# Fitting a minibinder to the strands of a SoxY domain

A phenylalanine on a β-strand sat at the centre of the binding site, with a second strand and a short helix carrying a glutamate nearby. The target was an Ig-like SoxY domain-containing protein from a Deltaproteobacteria bacterium.

Target sequence: MRQLVEKSGGLSRRAFLRCLGAVIALTAVARELLFGAEAPGQAASLGLPLPEERVEATLRRLFGNRPLNQGDGKVRLELPLIAEDGANVAVTVEANLPMTTAAYVSNIYIISDKNRRPMIAKFSLAPEAGRAFIATSIRLAATTDVRAVVEMNDGILYAASKHVRVTVSGCGDVPQS

Starting minibinder, 67 residues: DITLIKFIKPDGDGKPLAAFQYTNENGELREVVAPFEYDPDEKTYTLSSEDLKAKIKAEEQKELDEQ

The two are predicted to dock like this:
């Protein structure tokens, strides 16, 4: 009759105690590393909300020192004058710019100055899209300017903006500064 | 010629989609729906050119089979 209980004799007990000690030490070290590495980018990797950002800082972060050229004739931004529901605001952005493999709109940014994170959406396109056109909905926290920034594959930027009055906020109680 | 005509936000956990219009070999306008990839950390929607081409190719093959 085979006995199923081959005992984890003295060796298993020593191994068990060593494993417990190692787990405790690793847990303590990991806790210090996680808490000590609370750089601004760490909040996003842990699933925490990103920090509030002023629109001026958003533009610097996204575009650096590149000029935002006037979008007249190149960028069409359509928004309602009055958004009755800030949680669901229709927006259309169209770039009358090339969409060839040599010259194309690579990115379209939608930026709301008064949202706690002003860069609310980025659309990365390819020449195969044939047209640089986005029609979607966005959330607006408060009455605000909304900007469309169009980026060509060579890094040239074109911008348009419109002012939208919001009667019911889409992002909570009050705009954050 | 391929033209993006509408971006479609998902209702839940589905991928974002967009509607594209193209002209087939017979000169007829057709529509296809292709996905965008979404990066929530960067709030970035990226067109998958490979998926778009595959959807158009599948639609063109359907037309050939219907002839």
């Amino acid at each position: 009759m085979r006995q199923l209980v081959e005992k984890s004799g003295g060796l298993s007990r020593r191994a068990f105690l060593r494993c417990l000690g190692a787990v405790i030490a690793l847990t303590a070290v990991a806790r210090e590393l996680l808490f000590g590495a609370e750089a601004p980018g760490q909040a996003a990797s842990l699933g925490l909300p990103l920090p509030e950002e002023r629109v001026e800082a958003t533009l610097r972060r996204l575009f650096g020192n590149r000029p935002l050229n006037q979008g007249d004739g190149k960028v069409r931004l359509e928004l309602p004058l009055i958004a009755e529901d800030g949680a669901n605001v229709a927006v259309t952005v169209e770039a009358n710019l090339p969409m060839t493999t040599a010259a194309y709109v690579s990115n379209i940014y939608i930026i709301s100055d008064k949202n706690r994170r002003p860069m609310i959406a980025k659309f990365s396109l390819a020449p195969e899209a044939g047209r640089a056109f986005i029609a979607t909905s966005i959330r607006l926290a408060a009455t605000t300017d909304v900007r469309a920034v169009v980026e060509m594959n060579d890094g040239i930027l074109y911008a348009a903006s419109k002012h939208v009055r919001v009667t019911v906020s889409g992002c909570g109680d009050v705009p954050q500064s | 010629d391929i033209t993006l005509i509408k971006f479609i936000k998902p209702d839940g956990d589905g991928k974002p989609l967009a509607a594209f219009q193209y002209t087939n070999e017979n000169g007829e306008l057709r529509e296809v729906v292709a996905p965008f990839e979404y990066d929530p950390d960067e709030k970035t929607y990226t067109l998958s050119s490979e998926d778009l081409k595959a959807k158009i190719k599948a639609e063109e093959q359907k037309e050939l089979d219907e002839q």

All structures and binding outcomes here were computed predictions, and none was measured.

In the starting model, binder K43, Y45 and L47 formed backbone hydrogen bonds along target K122 and S124, while binder L4 and F7 did so with target A129 and A135. The binder's F7 and Y45 rested against the central phenylalanine, target F123, and its S49 and K53 engaged the glutamate, target E128.

Each round made substitutions in the best binder so far, called the parent sequence, and was judged against it.

## Round 1: L4→F, I5→E, Y45→W

Together, L4→F, I5→E and Y45→W ranked far worse. Binder L4 had lain against target F133, which I5 only grazed, and Y45 had covered target A121 and F123. The variant could not be placed reliably. Larger rings may have crowded the interface, but this round could not separate the substitutions.

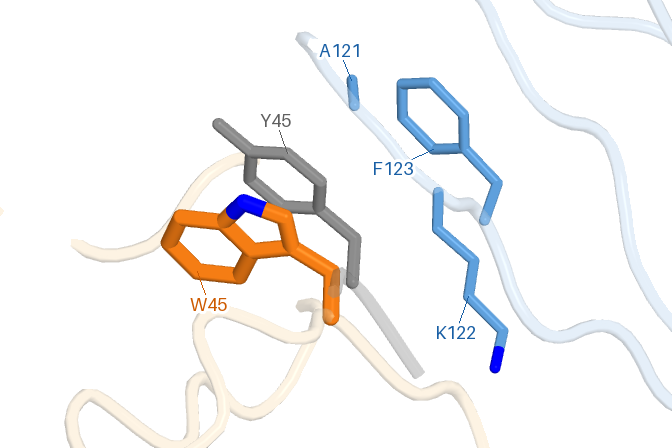
Y45→W overlaid on the earlier pose, with the old side chain gray, the new one orange, and target A121, K122 and F123 blue. These views use one predicted model apiece and draw its polar contacts as dashes; a bond that most other predictions lack is treated as absent in the text.

## Round 2: I2→H

Predicted binding was reduced by I2→H. The isoleucine had brushed target residues E128 to R131, whereas histidine kept no steady contact. Binder I5 gained packing against target A129, but binder T3 lost target R131, L47 lost A129, and K9 lost its hydrogen bond to the S137 backbone. A peripheral change apparently disturbed distant contacts.

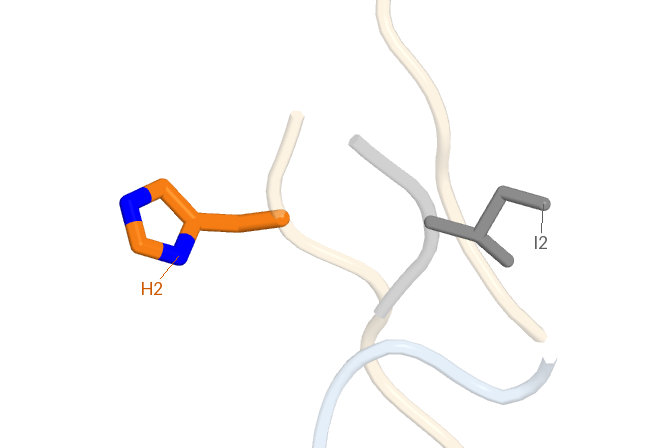
I2→H, with the old binder overlaid on the new pose and no target residue near enough to draw.

## Round 3: F36→W

The modelled interface deteriorated with F36→W. Tryptophan kept this loop position's contact with target L125 and also reached F123, but binder K9 and L47 let go of target S137 and A129, respectively. The bigger ring may have won its new contact at the expense of the overall fit.

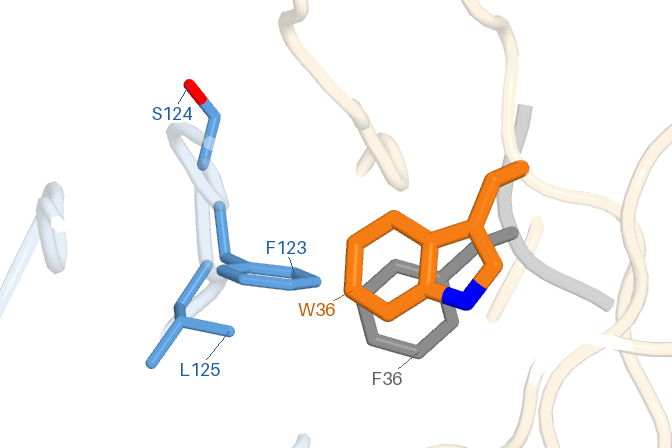
F36→W beside target F123, S124 and L125.

## Round 4: L4→F

On its own, L4→F was predicted to be severely damaging. Leucine had combined a backbone hydrogen bond to target A129 with packing against target F133, and phenylalanine left no dependable pose. The space probably could not accept a rigid ring, which alone could have accounted for round 1.

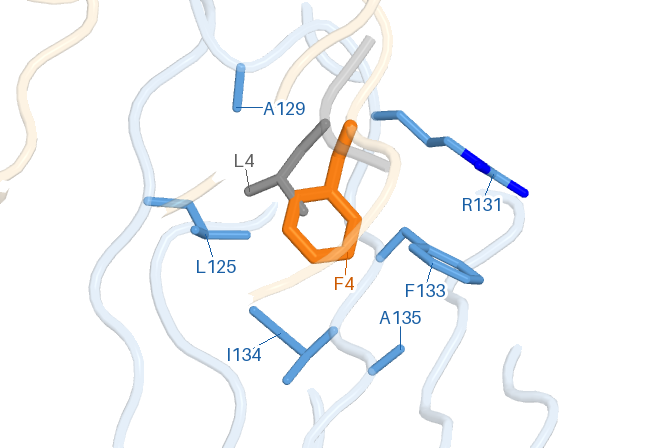
L4→F overlaid on the earlier pose, near target L125, A129, R131 and F133.

## Round 5: L47→M

L47→M ranked better and entered the parent sequence. Both residues made the backbone hydrogen bond to target S124, but where leucine had touched target A129, methionine also reached L125, A126 and E128. Its longer, unbranched side chain probably followed the surface more closely where the target's strand led into the helix.

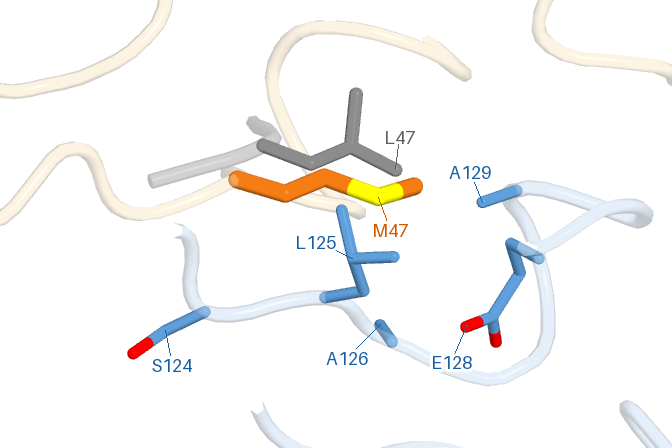
L47→M among target S124, L125, A126, E128 and A129.

## Round 6: F7→I, K43→R, T44→V

The combination of F7→I, K43→R and T44→V was far inferior by the score. Binder position 7 lost its packing against target F123, and K9 lost its bond to target S137. Binder R43 added a salt bridge to target D173 but also approached the like charge of target R117. Valine met target K122 as threonine had. Lost packing and repulsion were both plausible causes.

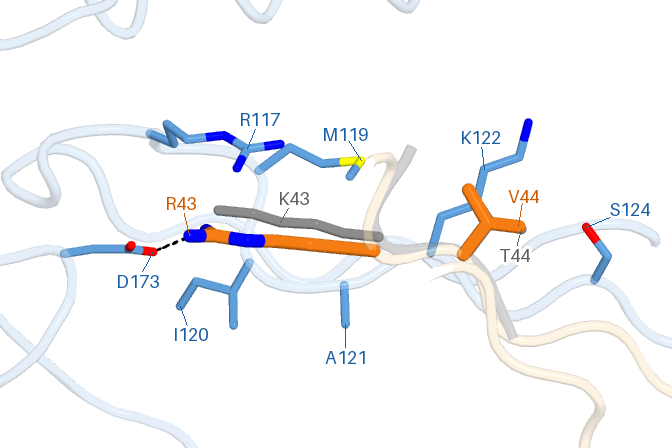
K43→R and T44→V near target R117, I120, K122 and D173.

## Round 7: F7→M

With F7→M alone, predicted binding was reduced. The phenylalanine had rested against target F123, while methionine found no lasting contact. This suggested that a flat aromatic ring offered something that hydrophobicity alone did not.

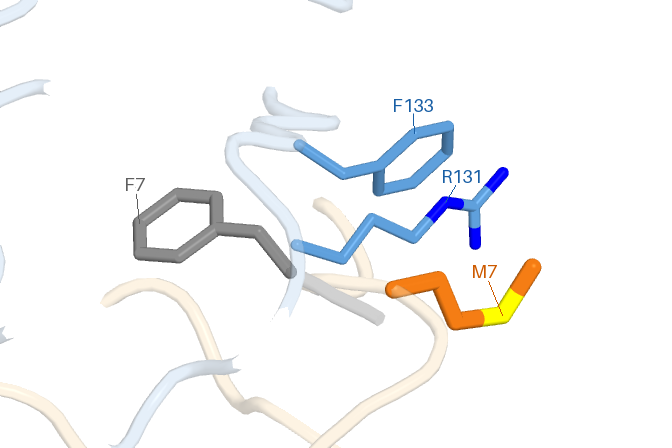
F7→M near target R131 and F133, with the old binder overlaid on the new pose.

## Round 8: L4→F, Y38→K, K43→L

A variant carrying L4→F, Y38→K and K43→L ranked far worse. Binder Y38 had skimmed target S177, and K43 had leaned on target I120, but the new placement was too uncertain to compare. Because L4→F had been so damaging alone, little could be learned about its companions.

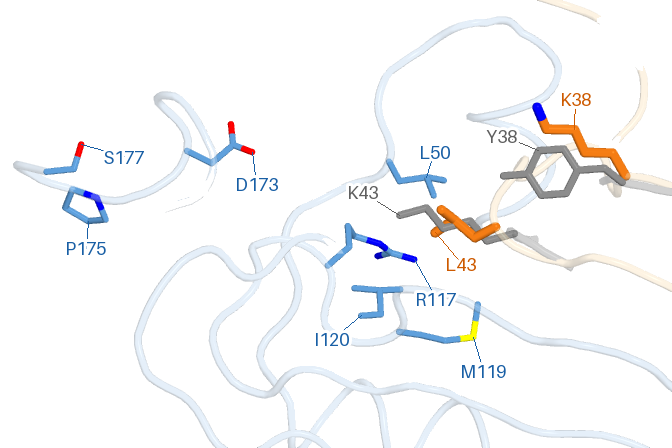
K43→L and Y38→K near target L50, M119, I120 and S177.

## Round 9: L4→N, K43→E, M47→V

After L4→N, K43→E and M47→V, the modelled interface deteriorated sharply. The binder shifted: N4 lost the backbone bond and packing to target A129, and E43 moved from target I120 to M119. The short V47 kept its bond to target S124 but packed only against L125. Losing hydrophobic coverage at binder positions 4 and 47 was a likely contributor.

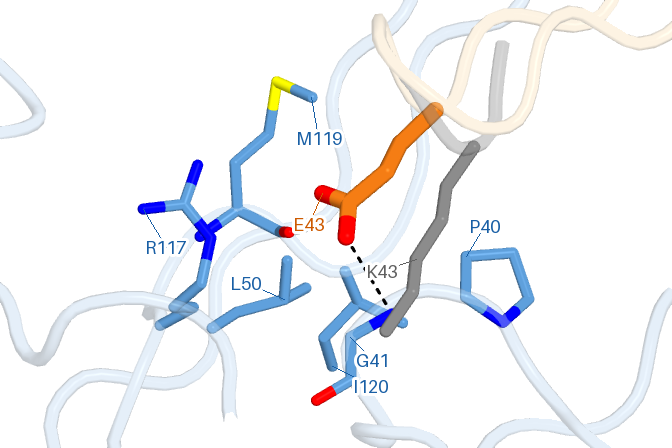
K43→E near target L50, R117, M119 and I120, with the old binder overlaid on the new pose.

## Round 10: Y38→L, Y45→R, M47→F

Y38→L, Y45→R and M47→F were jointly predicted to be highly damaging, and no trustworthy pose emerged. Binder Y38 had been marginal, but Y45 had lain against target F123 and M47 had reached from target L125 to A129. A charge at 45 or a rigid ring at 47 could have disrupted that packing.

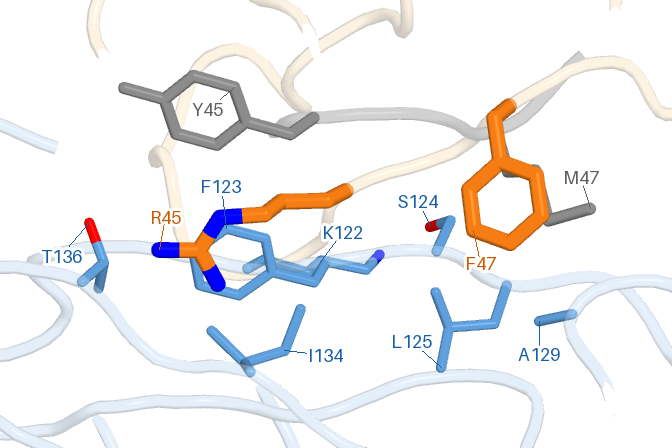
Y45→R and M47→F overlaid on the earlier pose, near target F123, S124, L125 and A129.

## Round 11: F36→L, Y45→I, T46→V

Predicted binding was greatly reduced by F36→L, Y45→I and T46→V. The original residues had met target L125, F123 and S124, respectively, and the variant had no reliable placement. Removing two aromatic rings may have left this strand poorly covered, although no substitution was isolated.

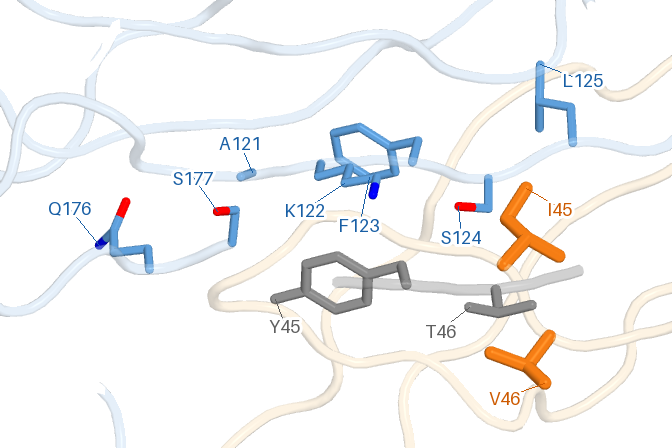
Y45→I and T46→V overlaid on the earlier pose, along target A121 to L125.

## Round 12: T3→Q

T3→Q was superior by the score and joined M47 in the parent sequence. Glutamine lay against target R131 just as threonine had, so the contacts did not explain the gain.

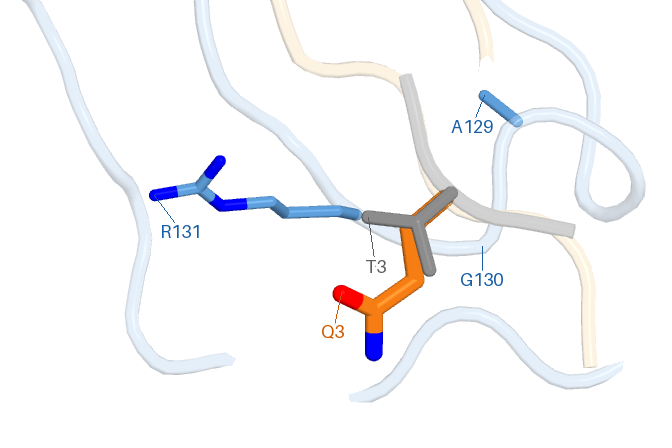
T3→Q beside target A129, G130 and R131.

## Round 13: S49→P

S49→P left predicted binding essentially unchanged and was not kept. Proline gave up serine's hydrogen bond to target E128 but still packed there and added target A126. Proline often fits the start of a helix, and the extra packing may have offset the lost bond.

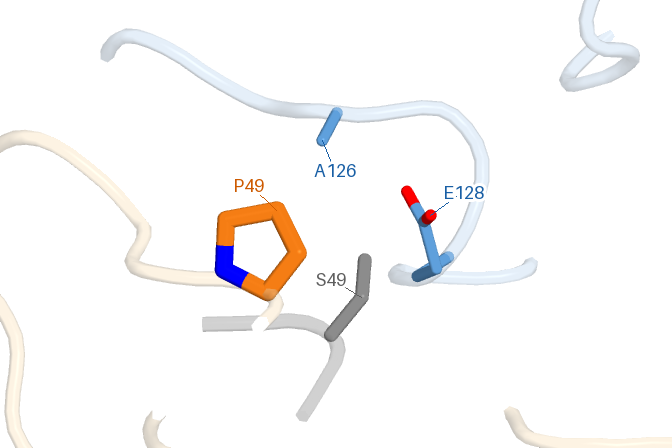
S49→P beside target A126 and E128.

## Round 14: Q3→T, T44→V, M47→L

Combining Q3→T, T44→V and M47→L gave a design that ranked far worse. Binder T3 only grazed target R131, L47 lost target L125, A126 and E128, and K9 released target S137. Binder V44 still met target K122. Undoing both earlier gains probably explained much of the drop, leaving valine's share unknown.

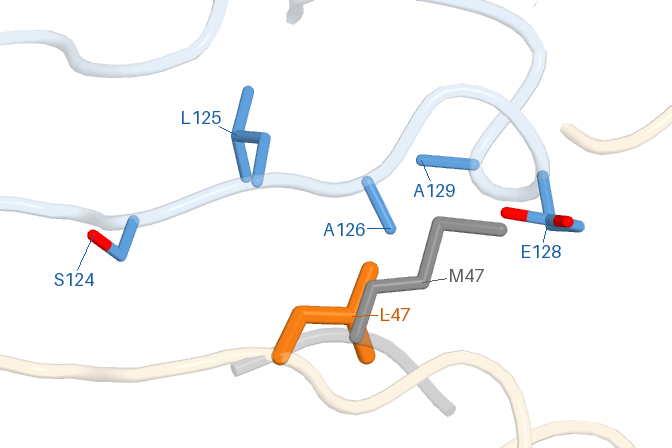
M47→L among target S124, L125, A126, E128 and A129.

## Round 15: V33→E

V33→E was predicted to be tolerated, ranking about level with the parent sequence, which stayed as it was. Neither side chain made steady contact with the target, so the added charge presumably had little to act on.

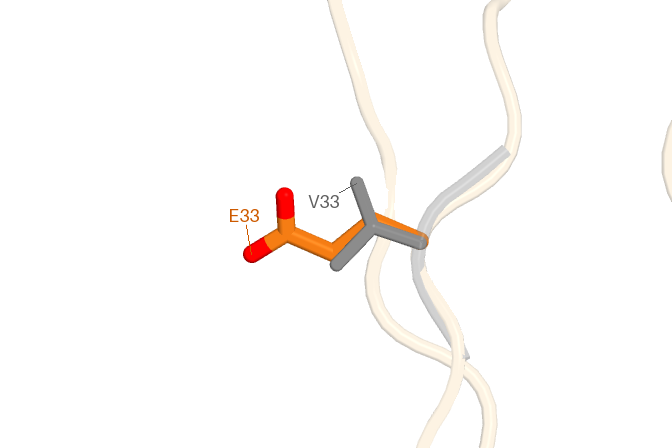
V33→E, with the old binder overlaid on the new pose and no target residue within drawing range.

## Round 16: Q3→M, I5→V, F7→M

The set Q3→M, I5→V and F7→M was inferior by the score. Binder M3 stayed against target R131, and V5 remained marginal. This time binder M7 reached target F123, while trading target T136 for A135. The result fitted a preference for a ring at position 7, though the other substitutions may have contributed.

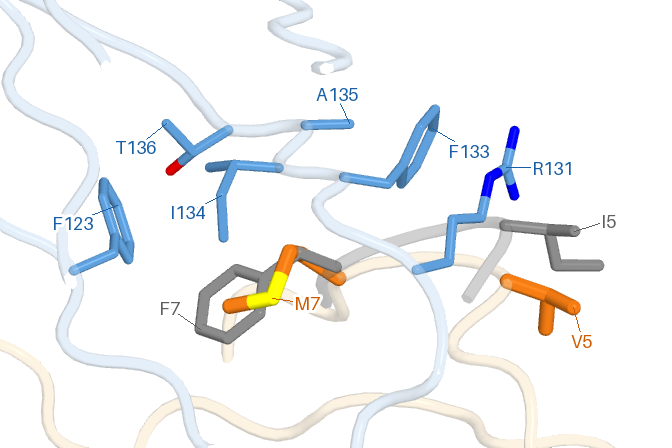
F7→M and I5→V near target F123, F133, A135 and T136.

## Round 17: K43→I, S48→Q, S49→P

The modelled interface improved with K43→I, S48→Q and S49→P, and all three were kept. Binder I43 preserved the backbone bond to target K122 and moved its packing from target I120 to the hydrophobic L50 and M119. Nearby, binder D41 gained hydrogen bonds to the backbone of target A44 and S45.

Binder position 48 had no steady contact before or after, and P49 rested against target E128 without serine's hydrogen bond. Since proline alone had been neutral, isoleucine was a plausible contributor, but the gain could be assigned only to the combination.

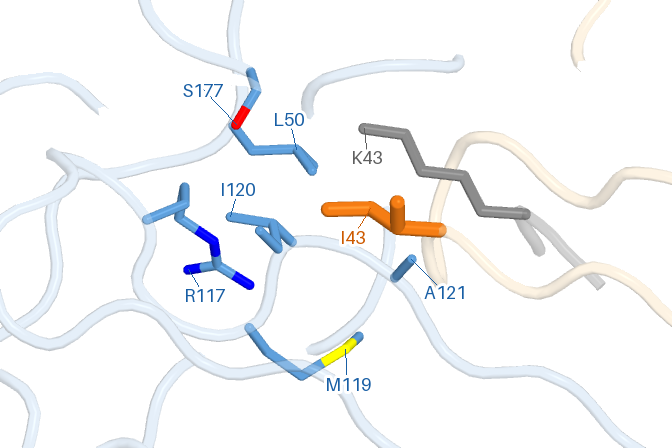
K43→I near target L50, R117, M119 and I120.

## What the predictions favored

The best design came from round 17. It carried T3→Q, K43→I, L47→M, S48→Q and S49→P, ranked far better than the start, and had a confidently predicted interface.

Final sequence: DIQLIKFIKPDGDGKPLAAFQYTNENGELREVVAPFEYDPDEITYTMQPEDLKAKIKAEEQKELDEQ

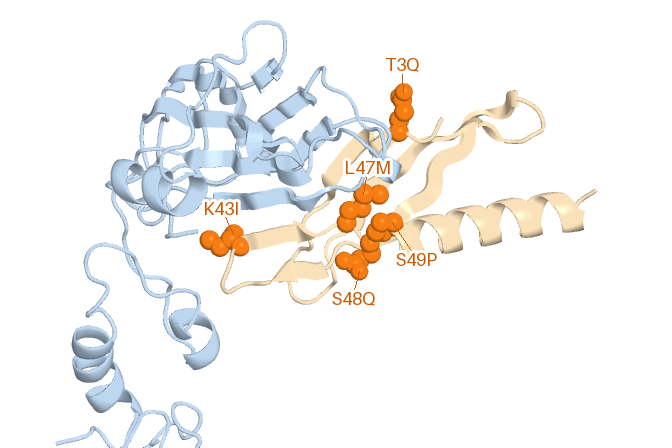
The final complex, with the target pale blue, the binder pale orange, and side chains that differ from the start as orange spheres.

The predictions favored a binder whose backbone paired with target K122 and S124 through positions 43, 45 and 47, and with target A129 and A135 through positions 4 and 7. On that framework, single substitutions supported leucine at 4, phenylalanine at 7 against target F123, flexible methionine at 47, and glutamine at 3 beside target R131. Tyrosine at 45 and hydrophobic isoleucine at 43 were supported only by combined changes. The best model also held polar links from binder K9, D41 and K53, none of which was varied.

The predictions disfavored larger aromatic side chains at binder positions 4 and 36, loss of the ring at 7, and histidine at 2. Every variant that replaced Y45 or M47 also ranked far worse, always alongside other changes. In these models, the target appeared to prefer side chains that followed its surface closely while leaving the backbone pairing intact.